User: How can a binder grip a site that mixes threonine-rich strands, hydrophobic patches and charges of both signs? The target is a nucleic acid-binding protein from Halobacteria, possibly one domain of it, and the design is a 64-residue minibinder.

Target: MSDAHREFLDAVEFSDPRYLCCPAGHGSLPPRSVCPVCGATDLTERPLSREGEIVTYTRTNVSMPAFAEDTPYVTAIADFGPVQLTGQIGGDDEGVTIGTTVTPDVARTETDGERVLVFRPV

Starting design: SMLARMRRSLAKAETLEELERARNFIERAIRGADMSDEDRQATLRILEHMFEFWRGVIEEREAN

Backbone model:
Amino acid sequence: MSDAHREFLDAVEFSDPRYLCCPAGHGSLPPRSVCPVCGATDLTERPLSREGEIVTYTRTNVSMPAFAEDTPYVTAIADFGPVQLTGQIGGDDEGVTIGTTVTPDVARTETDGERVLVFRPV
Amino acid sequence: SMLARMRRSLAKAETLEELERARNFIERAIRGADMSDEDRQATLRILEHMFEFWRGVIEEREAN
Repeated sequence: MSDAHREFLDAVEFSDPRYLCCPAGHGSLPPRSVCPVCGATDLTERPLSREGEIVTYTRTNVSMPAFAEDTPYVTAIADFGPVQLTGQIGGDDEGVTIGTTVTPDVARTETDGERVLVFRPV
Repeated sequence: SMLARMRRSLAKAETLEELERARNFIERAIRGADMSDEDRQATLRILEHMFEFWRGVIEEREAN
């Protein structure tokens, strides 16, 4: 796990996740020293919004042999404004759709105990 | 979970070439899976988003 990824998950667990933002409003995660969209270098740290919105999701099932598991998951991209994040839905995922409001959290996988970013429906 | 497995595969890459190889392997698995076209496209979007994260990690490391 890279230092940037580990540090972001630590920040989520500490309830203080952040990202870097350029003057034009482009956010970056992982933190970048130069805005990858416009090249600006005068970047500022901003708090991640407390809530995000699901913009893409898929249900993982056993039909993918390389990733076969006993338990299906919903994996999603959530929009937090200047940045979008990838995570899996934590808790009740039955009603998840595009537009579902979520909060970020960290959970550990059942198989390996690794930390993953999760999105909890509000 | 699929997310953790994809992340582990992408996170192992130390170079952009290795990252692209990992992405291509996962992409082939997604294309071969028994899933709807809608789920396949969503899964590919998620893969691309994760790939860009790890590309950023590698590029920032190389710049410093």

Expert: It has to cover nonpolar surface while compensating polar groups for the water they lose. Every structure and binding outcome here is computed, not measured. Each trial mutates the binder and is compared with the running best, initially the starting design.

User: The first trial puts alanine in place of Ser1, tyrosine in place of Arg7 and phenylalanine in place of His49. Ser1 hydrogen-bonds to target Glu69 and Gln88, first-helix Arg7 pairs with target Glu114, and third-helix His49 hydrogen-bonds to target Gln84 and Thr86. Better binder or worse?

Expert: A far worse binder, as predicted. Phe49 still meets target Ile77, but its ring cannot make histidine's hydrogen bonds. Tyr7 trades the salt bridge for a hydrogen bond to target His5, and Ala1 hardly engages. The combined polar losses probably explain the fall.

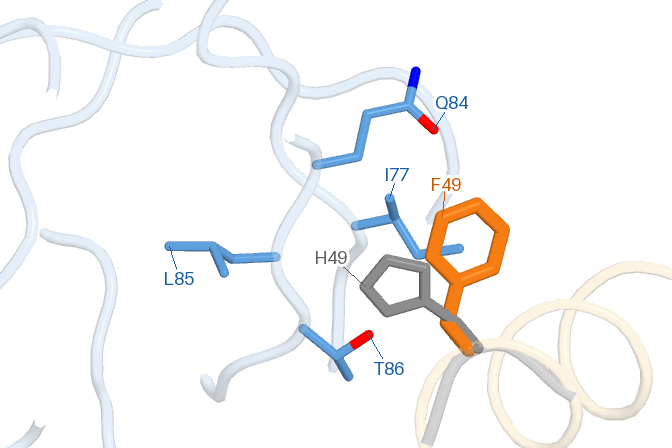
Phenylalanine (orange) in place of His49 (gray), with target Ile77, Gln84 and Thr86 (blue). These views use one predicted model apiece and draw its polar contacts as dashes; a bond that most other predictions lack is treated as absent in the text.

User: Next come arginine in place of Ala4, serine in place of Thr43 and tryptophan in place of Phe53. Ala4 grazes the target, Thr43 hydrogen-bonds to its Thr58, and Phe53 rests on its His5, Leu29 and Pro30. Is that favourable?

Expert: Yes, predicted favourable, and all three carry forward. The binder shifts, Arg4 meets target Tyr73, and Ser43 loses the hydrogen bond. Trp53 bonds to target His5 and also reaches Phe8 and Leu85. Its larger ring may fill that patch better, though no mutation can be credited alone.

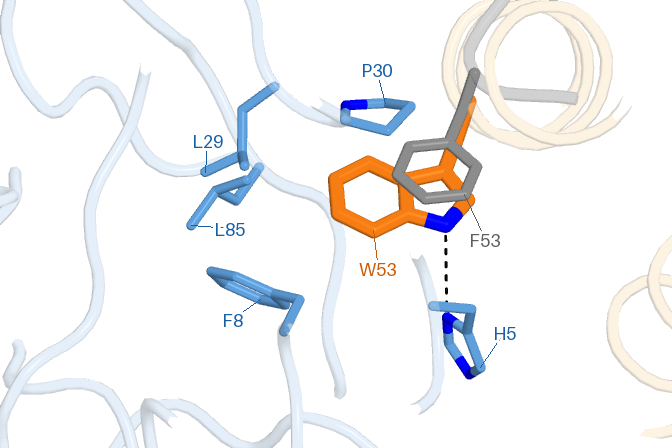
Tryptophan in place of Phe53, with target His5, Phe8, Leu29, Pro30 and Leu85.

User: Rate tyrosine in place of Leu3, leucine in place of Phe25 and threonine in place of Ile46 for affinity. Leu3 touches target Thr75, Phe25 touches target Met64, and Ile46 spans the target strands around Thr56 and Ile77.

Expert: Negative, by prediction. Tyr3 adds target Tyr73 and Gln88, but Leu25 has no lasting contact and Thr46 only skims the strands. Lost hydrophobic packing plausibly outweighs the gain.

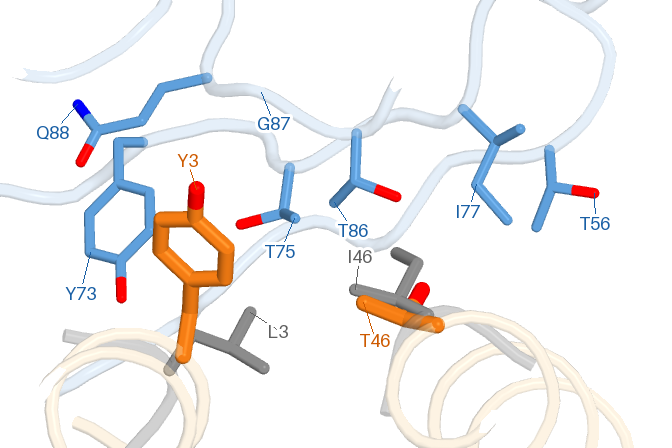
Threonine in place of Ile46 and tyrosine in place of Leu3, with target Tyr73, Thr75 and Ile77.

User: Ala29 brushes target Met64, and terminal Asn64 touches target Met1. Which way does affinity move with arginine in place of Ala29 and aspartate in place of Asn64?

Expert: Predicted affinity stays about level, so neither is kept. Neither new residue settles against the target, suggesting that these positions are peripheral.

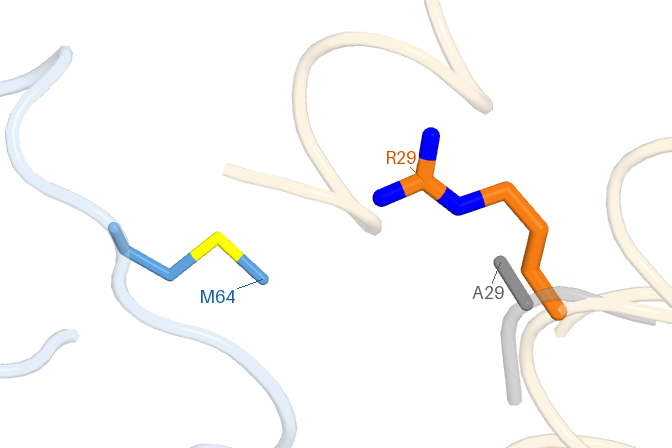
Arginine in place of Ala29, with target Met64.

User: Does affinity improve with asparagine in place of His49 and tyrosine in place of Trp54? His49 bonds to target Gln84 and Thr86, while Trp54 leans on target His5.

Expert: Yes, computed affinity improves, and both enter the running best. Asn49 retains the bonds to the target's Gln84 backbone and Thr86 side chain, and adds the Thr86 backbone. Tyr54 scarcely reaches target His5. A compact amide that both donates and accepts hydrogen bonds seems to suit this strand, although its effect is not isolated.

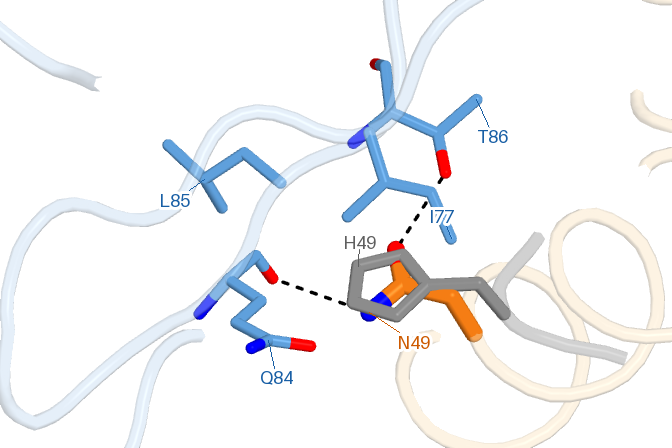
Asparagine in place of His49, with target Ile77, Gln84 and Thr86.

User: Would leucine in place of Ser1, asparagine in place of Asp39 and tyrosine in place of Glu59 compromise the hold? Ser1 touches target Tyr73, Asp39 bonds to target Thr58, and Glu59 pairs with target Arg32.

Expert: Yes, the modelled hold weakens. None of the replacements engages firmly, and binder Glu60 also loses its salt bridge to target Arg32. Leaving that arginine without acidic partners may be part of the cost.

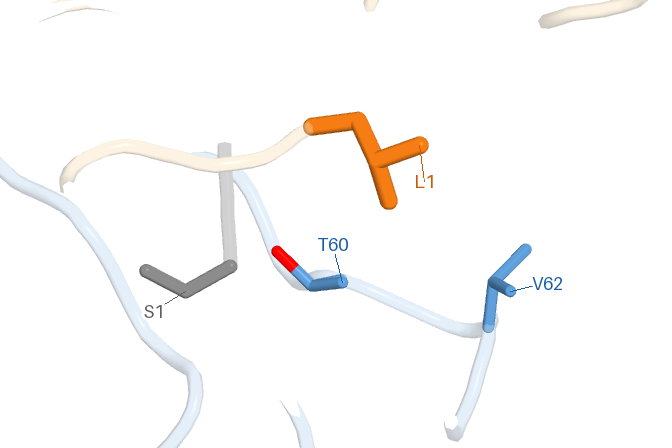
Leucine in place of Ser1, with target Thr60 and Val62 and the old binder overlaid on the new pose.

User: Is the binder better or worse with isoleucine in place of Ser1 and alanine in place of Asn49? Ser1 lies against target Tyr73, and Asn49 bonds to target Gln84 and Thr86.

Expert: Worse, the prediction says. Ile1 makes only glancing contact. Ala49 still touches target Ile77 but loses the hydrogen bonds, suggesting again that packing alone is insufficient there.

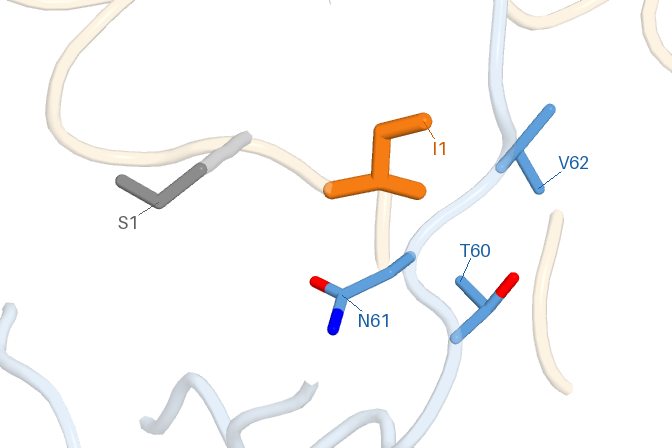
Isoleucine in place of Ser1, with target Thr60, Asn61 and Val62 and the old binder overlaid on the new pose.

User: Are tyrosine in place of Arg4, glutamate in place of Arg5 and glutamine in place of Val57 favourable? Arg4 now pairs with target Asp112 and Glu114, Arg5 has no stable partner, and Val57 touches target Pro30.

Expert: Roughly neutral in the prediction, and none is kept. Tyr4 lies against the same acidic residues and hydrogen-bonds to target Asp112, perhaps compensating for the salt bridges. Glu5 grazes target Phe67, while Gln57 meets target Ala4 and Pro30.

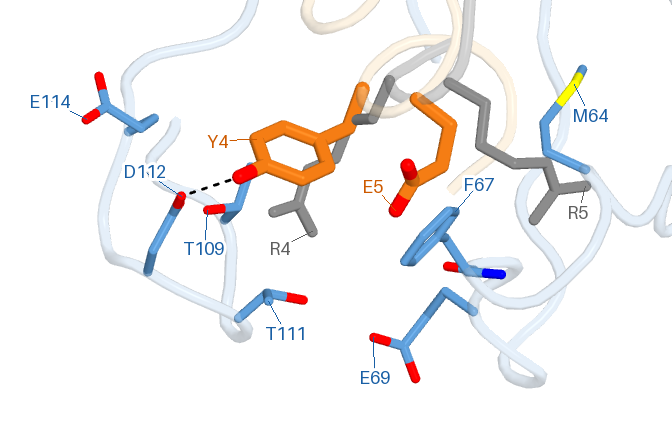
Tyrosine in place of Arg4 and glutamate in place of Arg5, with target Phe67, Asp112 and Glu114.

User: Rate phenylalanine in place of Trp53 and leucine in place of Val57. Trp53 covers target His5, Phe8, Leu29, Pro30 and Leu85, and Val57 shares Pro30.

Expert: Most likely null for predicted affinity, so the running best stands. Phe53 gives up target Leu29 and Leu85, while Leu57 adds target Ala4 and His5. The larger neighbour may offset the smaller ring.

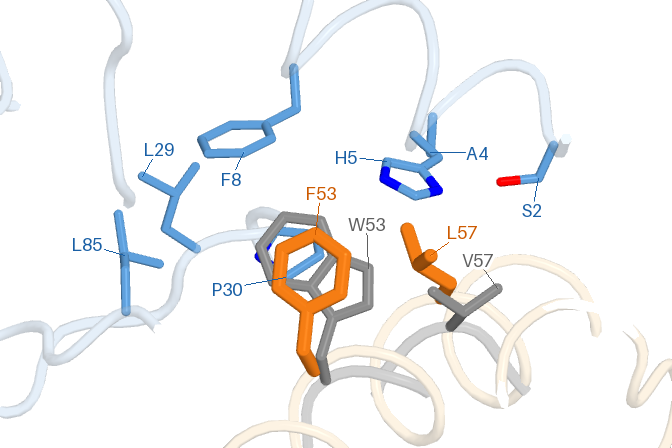
Phenylalanine in place of Trp53 and leucine in place of Val57, with target His5, Phe8 and Pro30.

User: Where does affinity go with valine in place of Arg7 and methionine in place of Ile46? Arg7 touches target His5 and pairs with Glu114; Ile46 sits on target Thr75 and Ile77.

Expert: Downward, as computed. Val7 loses the salt bridge. Met46 reaches more of the strands, but binder Arg45 and Asn49 lose packing there. Either the missing charge or crowding by methionine could be responsible.

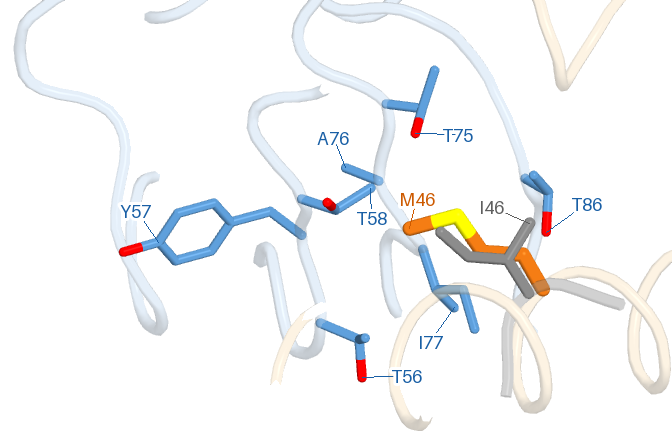
Methionine in place of Ile46, with target Thr56, Thr58, Thr75 and Ile77.

User: Does affinity improve with asparagine in place of Ser43, arginine in place of Val57 and leucine in place of Glu60? Ser43 skims target Thr58, Val57 touches target Pro30, and Glu60 bonds to target Arg32 and Ser33.

Expert: No, predicted affinity drops sharply. Asn43 stays marginal, and Arg57 pairs with target Asp3. Leu60 remains against the target loop but cannot supply glutamate's salt bridge or hydrogen bonds, a likely contributor.

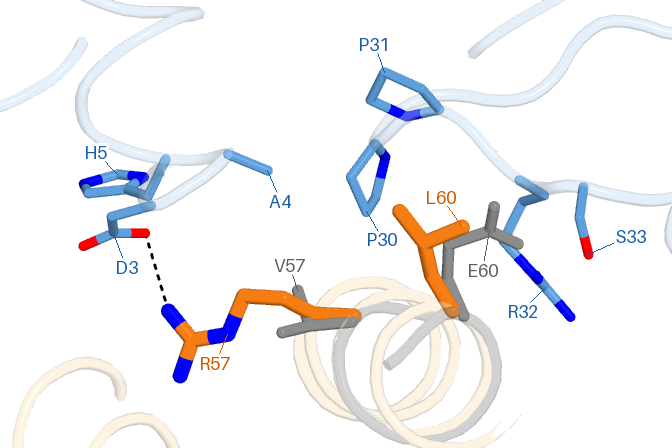
Leucine in place of Glu60 and arginine in place of Val57, with target Asp3, Arg32 and Ser33.

User: Would tyrosine in place of Trp53 and arginine in place of Gly56 compromise the hold? Trp53 fills the patch around target Phe8, and Gly56 lies just within reach of target Pro30 and Arg32.

Expert: Yes, severely, by prediction. No reliable bound arrangement emerges, so contacts cannot explain it. Arginine might crowd or repel target Arg32, or tyrosine's hydroxyl might suit the nonpolar patch poorly.

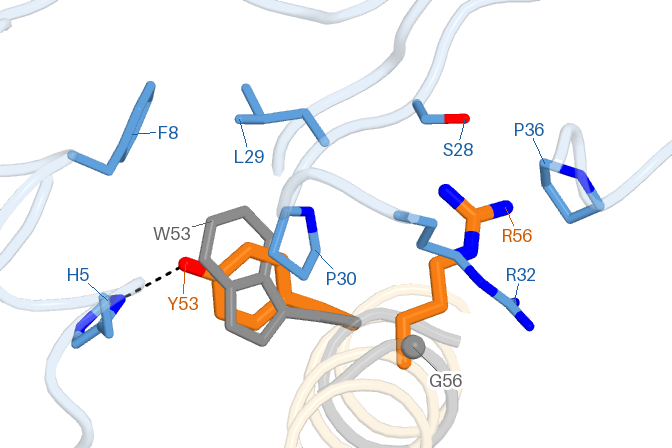
Tyrosine in place of Trp53 and arginine in place of Gly56, with target Phe8, Pro30 and Arg32.

User: Better or worse with leucine in place of Asp39, asparagine in place of Trp53 and methionine in place of Val57? The old residues meet target Thr58, the Phe8 patch and Pro30, respectively.

Expert: A far worse binder is predicted, with a placement too uncertain to read contacts from. Exchanging a broad aromatic ring for a small polar amide is a plausible cause.

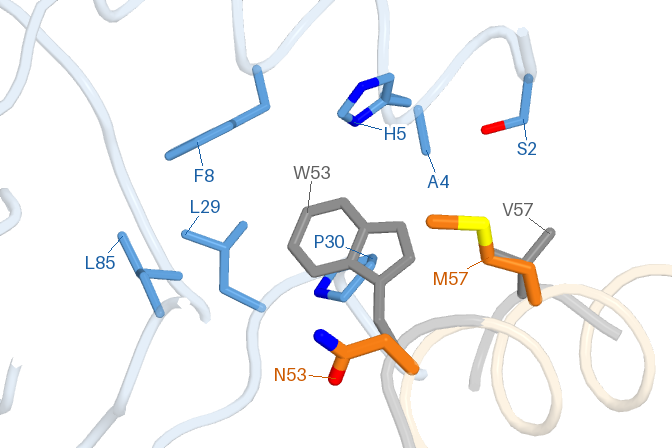
Asparagine in place of Trp53 and methionine in place of Val57, with target His5, Phe8 and Pro30.

User: Met2 rests on target Thr75, and Val57 on target Pro30. Are threonine in place of Met2 and tryptophan in place of Val57 favourable?

Expert: No, modelled as strongly unfavourable. Trp57 spreads across the target patch around Phe8 and Pro30, and Thr2 meets target Met64. The binder shifts, its Leu3 leaving target Gly87 and Gln88. Added bulk at one end or a shorter anchor at the other may unseat it.

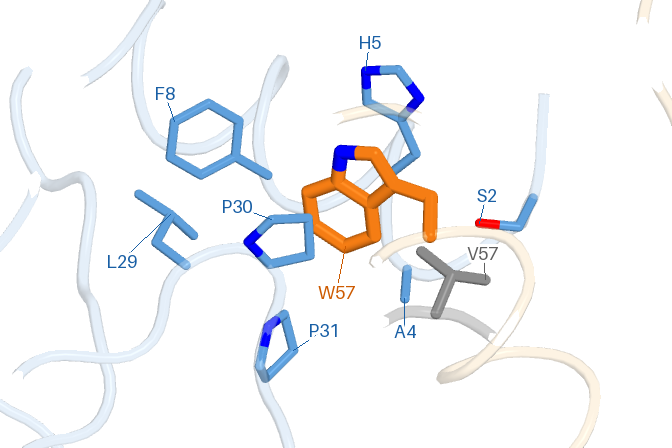
Tryptophan in place of Val57, with target His5, Phe8, Leu29 and Pro30.

User: Rate glutamate in place of Ser1 and lysine in place of Arg4. Ser1 touches target Tyr73; Arg4 bonds to target Thr111, Asp112 and Glu114.

Expert: Negative is the expectation. Glu1 makes only faint contacts. Lys4 keeps the bonds to target Thr111 and Asp112 but loses the Glu114 salt bridge. Lysine may span this patch less well than a broad, flat group, or glutamate may be unwelcome near its acids.

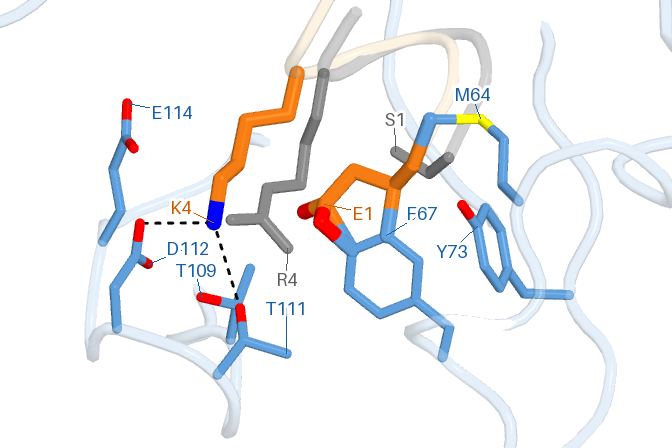
Lysine in place of Arg4 and glutamate in place of Ser1, with target Tyr73, Asp112 and Glu114.

User: Which way does affinity move with valine in place of Met35 and valine in place of Met50? Met35, in a loop, has no lasting target contact; Met50 touches target Thr86.

Expert: Upward in the prediction, and both carry forward. Val35 meets target Thr60, Val50 retains target Thr86, and binder Leu3 gains target Thr75 and Thr86. Shorter, less flexible side chains may allow closer seating, though their contributions cannot be separated.

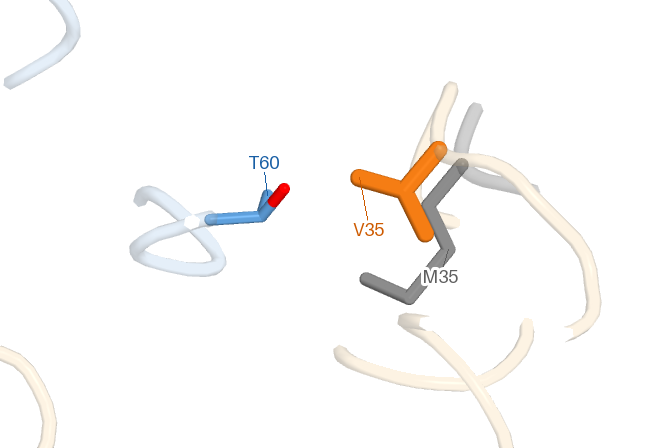
Valine in place of Met35, with target Thr60.

User: Does affinity improve with histidine in place of Arg4, glutamine in place of Arg8 and arginine in place of Glu60? Both old arginines pair with target Asp112 and Glu114, and Glu60 holds target Arg32 and Ser33.

Expert: No, computed affinity drops. His4 and Gln8 hydrogen-bond to target Asp112 without salt bridges, and Arg60 leaves the loop for target Glu7. Poorer charge matching at both ends is the likely reason.

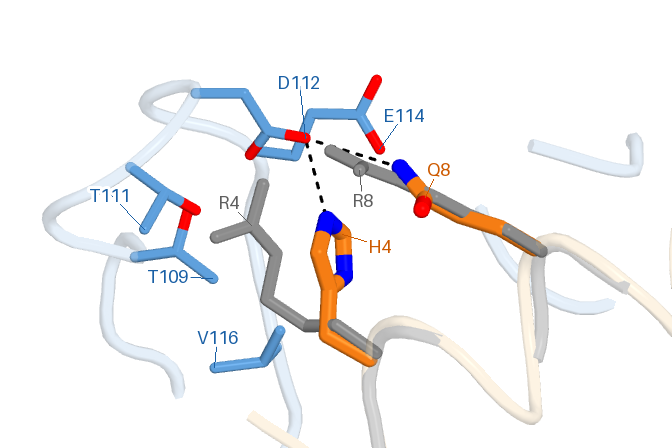
Histidine in place of Arg4 and glutamine in place of Arg8, with target Asp112 and Glu114.

User: Which design is best overall, and what does this target want?

Expert: The best carries Arg4, Val35, Ser43, Asn49, Val50, Trp53 and Tyr54. It is predicted to bind far better than the start, with a confidently modelled interface.

Final design: SMLRRMRRSLAKAETLEELERARNFIERAIRGADVSDEDRQASLRILENVFEWYRGVIEEREAN

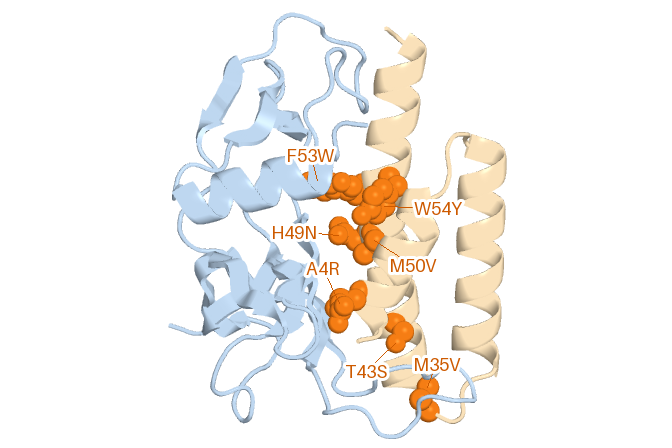
The final complex, with the target pale blue, the binder pale orange and side chains that differ from the start as orange spheres.

The predictions favour a packed centre with matched charges on either side. On the target strands, they favour nonpolar binder residues such as Met2, Leu3, Ile46 and Val50, with Val35 nearby and Asn49 hydrogen-bonding to the target backbone. The patch around target Phe8 suits an aromatic at binder position 53: tryptophan, or comparably phenylalanine alongside Leu57.

Binder Arg4 and Arg8 complement target Asp112 and Glu114, although Tyr4 appears tolerable. Binder Glu59 and Glu60 complement the target's Arg32 loop. Ser1, Arg7 and Asp39 are also worth retaining in the binder, since every trial replacing them fares worse.

Because mutations come in groups, individual warnings remain inferences. The predictions disfavour designs with a nonpolar residue at binder position 49, threonine or methionine at 46, asparagine at 53, Tyr53 together with Arg56, tryptophan at 57, or no acid at 60.